Interviewer: The target is an aspartyl protease from the TACK group.

Target sequence: MGYVRVKGFVGSPEKVRVEEVDFLVDMGAYYTVLPPELTEDLAIRPMARAELLTADKRKVEAYLSYAYIKIGERDGILPVAIMEAPEPCSV

Starting minibinder: DLEDYEYLLEIIWENEDGSRRNEFMLVKKEELEGMSEEEKEEVAREIADEMLKKGAKAVLIIEKEN

Designer: All structures and binding changes here are computed predictions, not measurements.

Interviewer: The first trial makes p.Leu52Gln/p.Lys57Val/p.Glu63Lys in the binder. What happens?

Designer: Helix residue Leu52 rests against target Leu53 and Thr54. In the binder's third strand, Lys57 pairs backbones with target Ala55, and Glu63 with target Arg49, which it also salt-bridges. The variant heavily underperforms in silico, with no reliable pose. Lost hydrophobic contact and charge repulsion may both contribute.

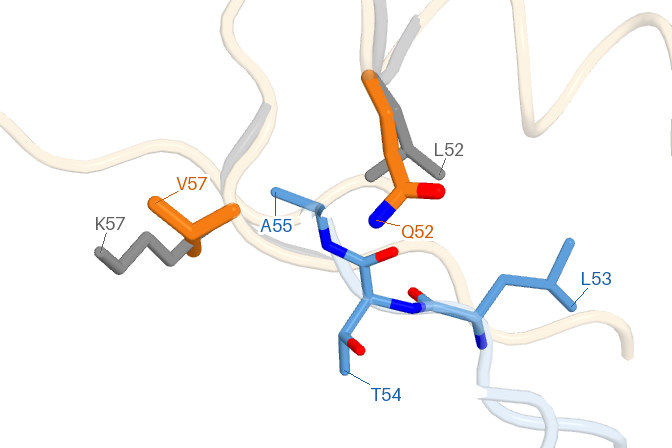
Binder p.Leu52Gln/p.Lys57Val overlaid on the starting pose, with old side chains gray, new ones orange, and target Leu53, Thr54 and Ala55 blue. Here and below, any dashes link polar atoms that lie close in one sampled model; a bond that most other predictions lack is treated as absent in the text.

Interviewer: What about p.Arg20Pro/p.Ala56Val/p.Ala58Met?

Designer: Arg20, in the second strand, contacts target Tyr30 and hydrogen-bonds to target Gly28's backbone. Loop residue Ala56 grazes target Ala55, and third-strand Ala58 meets target Thr54. The combination is predicted to boost binding and becomes the parent sequence. Pro20 keeps the Tyr30 contact, Val56 makes no lasting one, and binder Lys57 loses its backbone bond. Met58 additionally reaches target Leu52, so extra hydrophobic packing may outweigh those losses.

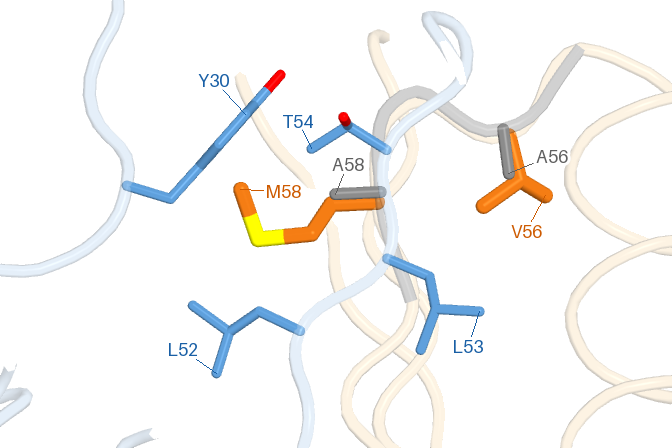
Binder p.Ala56Val/p.Ala58Met with target Tyr30, Leu52, Leu53 and Thr54.

Interviewer: And p.Ile12Thr/p.Leu52Gln/p.Val59Ala/p.Glu65Arg?

Designer: First-strand Ile12 touches target Tyr30, Leu52 covers target Leu53 and Thr54, Val59 pairs backbones with that leucine, and loop residue Glu65 meets target Met47. Predicted binding diminishes sharply, leaving the pose uncertain. Polar replacements probably weaken packing, and alanine favors strands less than valine does.

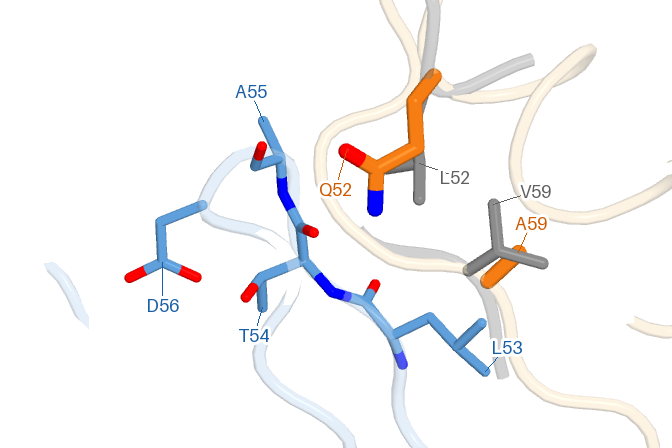
Binder p.Leu52Gln/p.Val59Ala overlaid on the parent pose, with target Leu53, Thr54, Ala55 and Asp56.

Interviewer: How does p.Glu14Lys/p.Leu52Ile/p.Ile61Lys/p.Glu65Leu fare?

Designer: Glu14 has no regular partner, while Leu52 and Glu65 sit as before. Ile61 pairs backbones with target Glu51 and leans on target Leu53. This variant greatly underperforms in silico and cannot be placed confidently. Lysine may suit that nonpolar patch poorly, though no mutation is isolated.

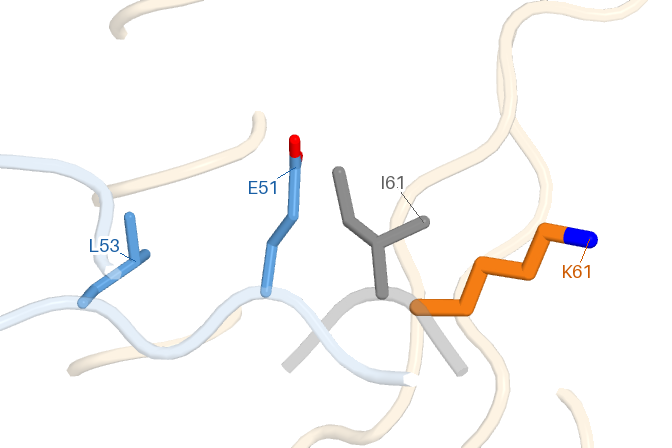
Binder p.Ile61Lys with target Glu51 and Leu53.

Interviewer: What follows from p.Glu10Asp/p.Ala48Glu/p.Leu52Glu?

Designer: First-strand Glu10 hydrogen-bonds to target Tyr31. From the helix, Ala48 brushes target Leu53 and Leu52 lies against it. The mutations are predicted to diminish binding severely, with no dependable pose. Burying acids beside a leucine is probably costly, and aspartate may be too short to reach the tyrosine.

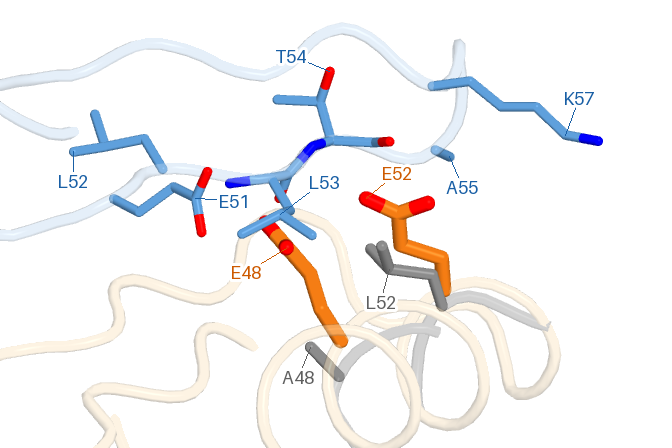
Binder p.Ala48Glu/p.Leu52Glu overlaid on the parent pose, with target Glu51 through Ala55 and Lys57.

Interviewer: Take p.Leu26Pro/p.Lys29Ala/p.Met58Ala/p.Glu63Pro.

Designer: Strand residue Leu26 and loop residue Lys29 lack steady target contacts. Met58 touches target Leu52 and Thr54, and Glu63 holds target Arg49. The variant underperforms by a wide margin in silico. Ala58 retains only Thr54, and Pro63 touches Arg49 without the backbone bond or salt bridge. Binder Leu60 leaves target Leu64, although binder Asn66 gains target Ala48 and Arg49. Proline lacks an amide hydrogen, so it plausibly disrupts both strands.

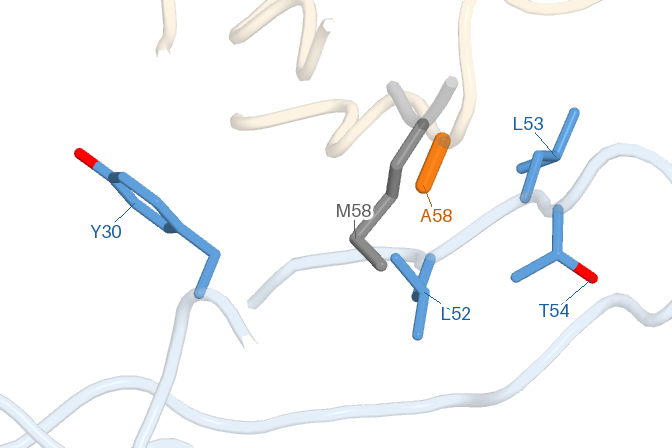
Binder p.Met58Ala with target Tyr30, Leu52, Leu53 and Thr54.

Interviewer: What about p.Leu52Ile/p.Leu60Met/p.Ile61Thr?

Designer: Leu52 and Ile61 share target Leu53, while third-strand Leu60 nestles among target Tyr31, Leu52 and Leu64. Modelled binding diminishes greatly, and no trustworthy pose emerges. These are fairly conservative mutations, which suggests that side-chain shape may matter alongside hydrophobicity.

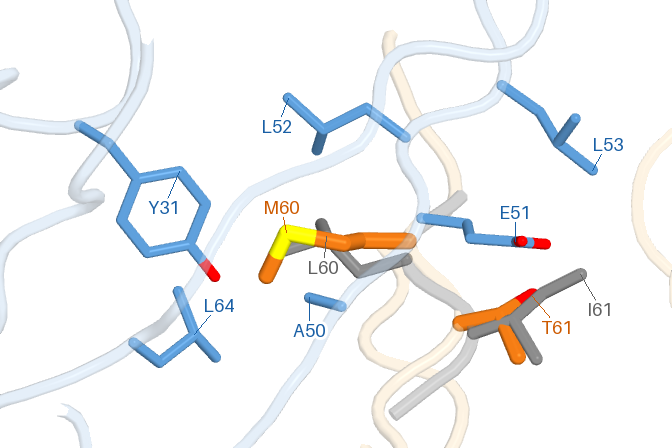
Binder p.Leu60Met/p.Ile61Thr with target Tyr31, Ala50 through Leu53, and Leu64.

Interviewer: And p.Pro20Ile/p.Val59Ile/p.Glu65Met?

Designer: The old residues contact target Tyr30, Leu53 and Met47, respectively. Predicted binding is essentially unchanged, so the parent sequence stays. Both isoleucines preserve those contacts, Met65 spreads across target Pro46, Met47, Ala48 and Tyr63, and binder Glu10 gains a hydrogen bond to target Tyr30. The contacts don't explain why nothing is gained.

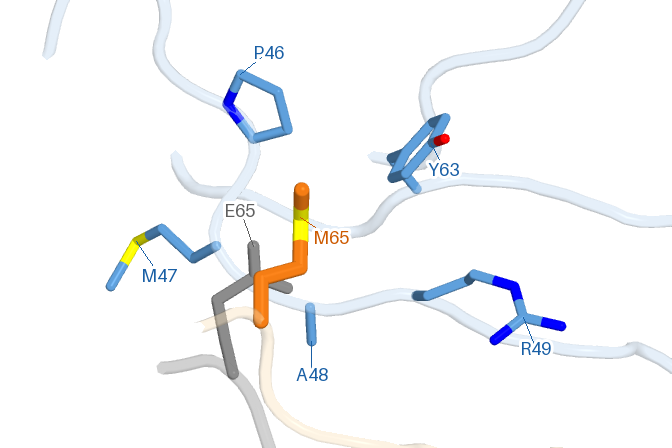
Binder p.Glu65Met with target Pro46 through Arg49 and Tyr63.

Interviewer: How about p.Glu10Leu/p.Asp49Glu/p.Lys57Leu/p.Glu63Val?

Designer: Glu10 bonds to target Tyr31 and Glu63 to target Arg49. Helix residue Asp49 skims target Leu53, and Lys57 skims target Leu53 through Ala55. In silico this strongly underperforms, without a credible pose. Nonpolar side chains cannot supply the glutamates' hydrogen bond and salt bridge, which is a likely cause.

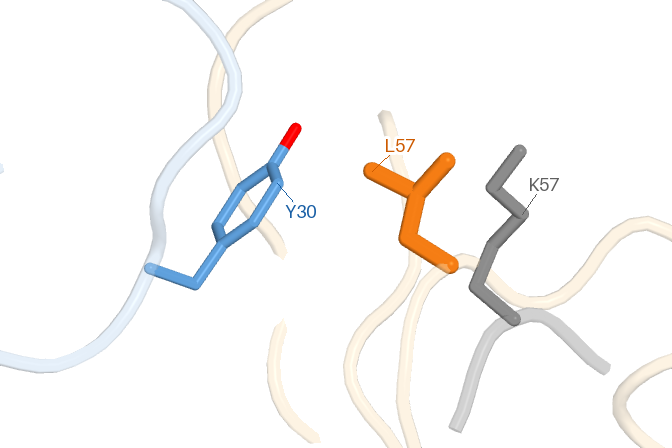
Binder p.Lys57Leu with target Tyr30.

Interviewer: What does p.Glu41Arg/p.Met58Ala/p.Glu63Pro do?

Designer: Glu41, on the helix, has no steady target partner. Met58 meets target Leu52 and Thr54, and Glu63 target Arg49. The trial is predicted to diminish binding. Ala58 loses target Leu52, Pro63 hardly reaches Arg49, and binder Leu60 again leaves target Leu64. Gains elsewhere, including binder Lys57's restored backbone bond, apparently don't compensate. The drop is milder than with the earlier set containing p.Leu26Pro, so that proline may have done additional harm.

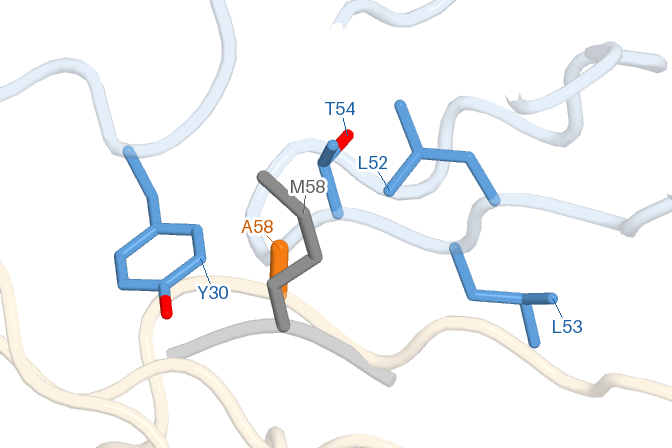
Binder p.Met58Ala with target Tyr30, Leu52, Leu53 and Thr54.

Interviewer: And p.Lys53Ser/p.Met58Glu/p.Lys64Ile?

Designer: Neither helix residue Lys53 nor loop residue Lys64 steadily engages the target, whereas Met58 lies against target Leu52 and Thr54. Computed binding diminishes steeply, and placement is unreliable. I suspect the charge introduced beside the target's leucine.

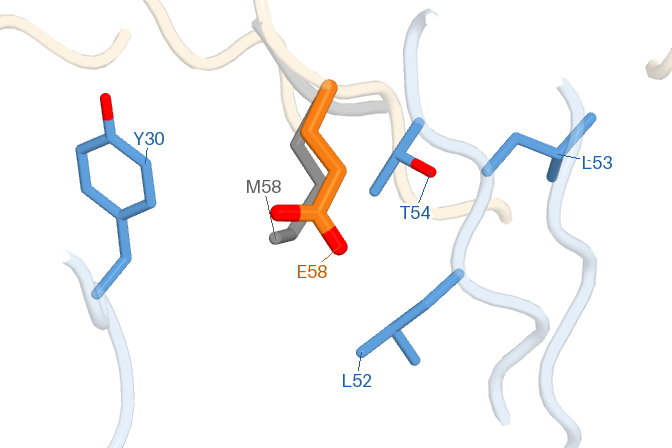
Binder p.Met58Glu overlaid on the parent pose, with target Tyr30, Leu52, Leu53 and Thr54.

Interviewer: What about p.Asn22Pro/p.Lys53Asn/p.Val56Ala/p.Lys64Ile?

Designer: None of these, including second-strand Asn22, has a lasting target contact in the parent sequence. The variant outperforms it in silico and replaces it. Asn53 hydrogen-bonds to target Lys57, Pro22 brushes target Tyr30, Ala56 grazes target Ala55, and Ile64 stays unengaged. Binder Lys57 regains its backbone bond to Ala55, while Glu10 bonds to Tyr30 and Met58 packs against it. The added hydrogen bonds may help, but no single mutation can take credit.

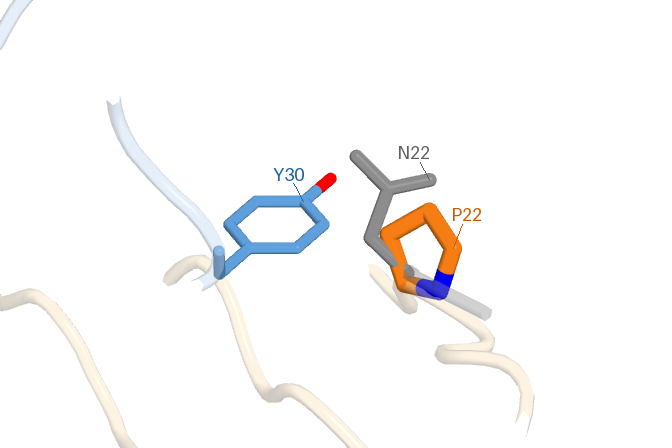
Binder p.Asn22Pro with target Tyr30.

Interviewer: How does p.Asp1Ser/p.Asp4Gly/p.Glu33Lys/p.Glu41Leu fare?

Designer: These acids, in loops except for helical Glu41, make no steady target contacts. Replacing them is predicted to boost binding, giving a new parent sequence. Leu41 only skims target Glu51, and Met58 loses target Tyr30 and Thr54, so contacts don't explain it. Reducing the binder's considerable negative charge is one possibility.

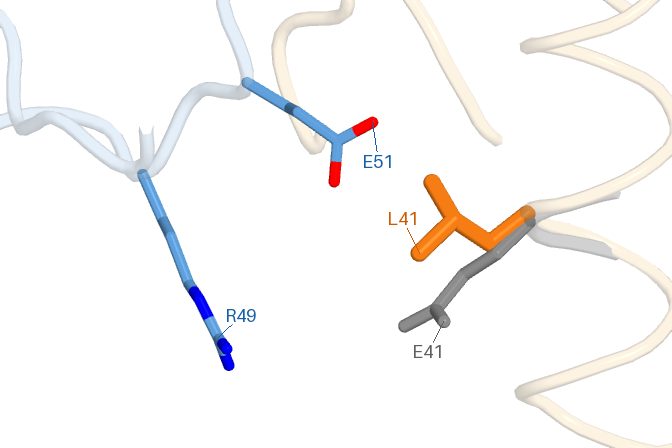
Binder p.Glu41Leu with target Arg49 and Glu51.

Interviewer: Take p.Leu41Glu/p.Leu52Glu/p.Lys57Phe/p.Ile62Asp.

Designer: Leu41 grazes target Glu51, and Leu52 covers target Leu53 and Thr54. Lys57 now bonds to target Gly28's backbone, and third-strand Ile62 meets target Leu64. The result underperforms severely in silico, with no convincing pose. Acids facing the target's leucines probably contribute.

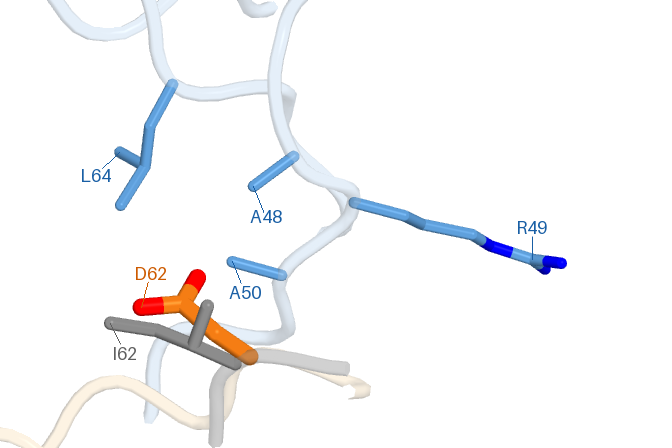
Binder p.Ile62Asp overlaid on the parent pose, with target Ala48, Arg49, Ala50 and Leu64.

Interviewer: And p.Ala56Glu/p.Lys57His/p.Glu63Asp?

Designer: Ala56 brushes target Ala55, Lys57 bonds to target Gly28, and Glu63 holds target Arg49. Binding is expected to diminish greatly. Glu56 has no stable contact, His57 loses the Gly28 bond, and binder Glu10 loses its bond to target Tyr30. Asp63 keeps the backbone pairing but not the salt bridge, suggesting that length matters as well as charge.

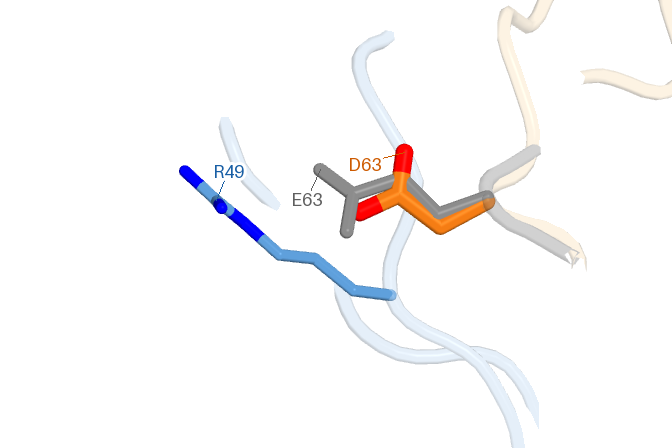
Binder p.Glu63Asp with target Arg49.

Interviewer: What happens with p.Glu10Phe/p.Leu41Asn/p.Lys57Leu/p.Leu60Val?

Designer: Glu10 bonds to target Tyr30 and Tyr31, Leu41 and Lys57 sit as before, and Leu60 touches target Tyr31, Leu52 and Leu64. This underperforms heavily in silico, its pose unresolved. Phenylalanine and leucine cannot replace the side-chain hydrogen bonds, and valine may underfill Leu60's space.

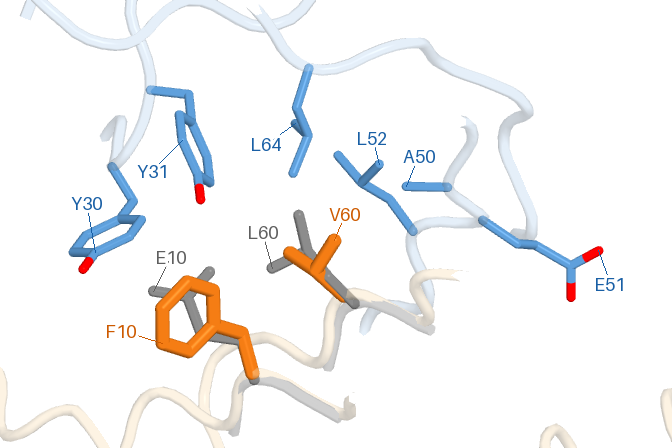
Binder p.Glu10Phe/p.Leu60Val overlaid on the parent pose, with target Tyr30, Tyr31, Ala50 through Leu52, and Leu64.

Interviewer: What about p.Leu41Tyr/p.Asp49Met/p.Val59His/p.Glu63Gln?

Designer: Leu41 lightly touches target Glu51, as Asp49 does target Leu53 and Lys57. Val59 pairs with target Leu53, and Glu63 with target Arg49. Predicted binding diminishes sharply, without a reliable pose. Glutamine cannot form the salt bridge, and histidine may unsettle the pairing strand.

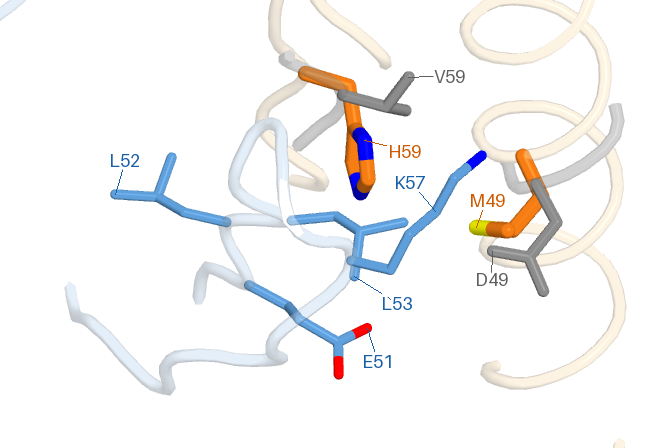
Binder p.Asp49Met/p.Val59His with target Glu51, Leu52, Leu53 and Lys57.

Interviewer: Which design comes out best?

Designer: The one carrying p.Asp1Ser/p.Asp4Gly/p.Arg20Pro/p.Asn22Pro/p.Glu33Lys/p.Glu41Leu/p.Lys53Asn/p.Ala58Met/p.Lys64Ile. It far outperforms the start in silico, with a confidently predicted interface.

Final sequence: SLEGYEYLLEIIWENEDGSPRPEFMLVKKEELKGMSEEEKLEVAREIADEMLNKGAKMVLIIEIEN

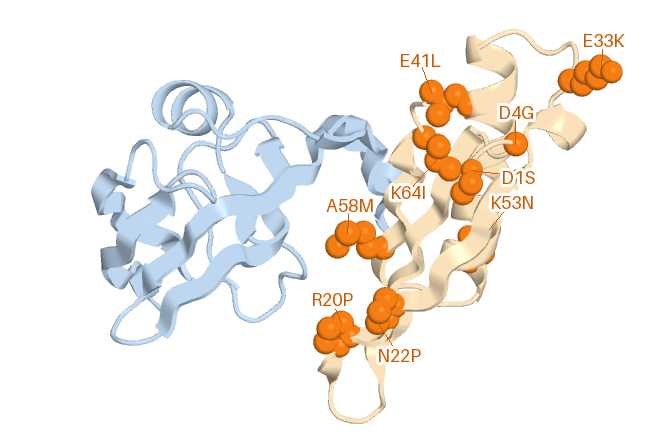
The whole final complex, with the target pale blue, the binder pale orange, and side chains that differ from the start as orange spheres.

Interviewer: What does this target want from a binder?

Designer: The predictions favor a strand whose Val59, Ile61 and Glu63 pair backbones with target Leu53, Glu51 and Arg49. Around it, hydrophobic binder residues Leu52, Met58, Leu60, Ile61 and Ile62 cover target Leu52, Leu53 and Leu64. Binder position 59 appears to accept valine or isoleucine, and position 20 proline or isoleucine, which joins Ile12 against target Tyr30.

They also favor glutamate at binder position 10 for the target's tyrosines and at 63 for its Arg49. Binder Arg45, Asn53 and Lys57 add polar links to target Glu51, Lys57 and Gly28, respectively, and fewer acids outside the interface may help.

They disfavor polar or charged groups on the leucine patch, reshaping binder Leu52 or Leu60, proline in the pairing strand, and shortening or neutralizing those two glutamates. Since the mutations always come in groups, each of these preferences remains an inference.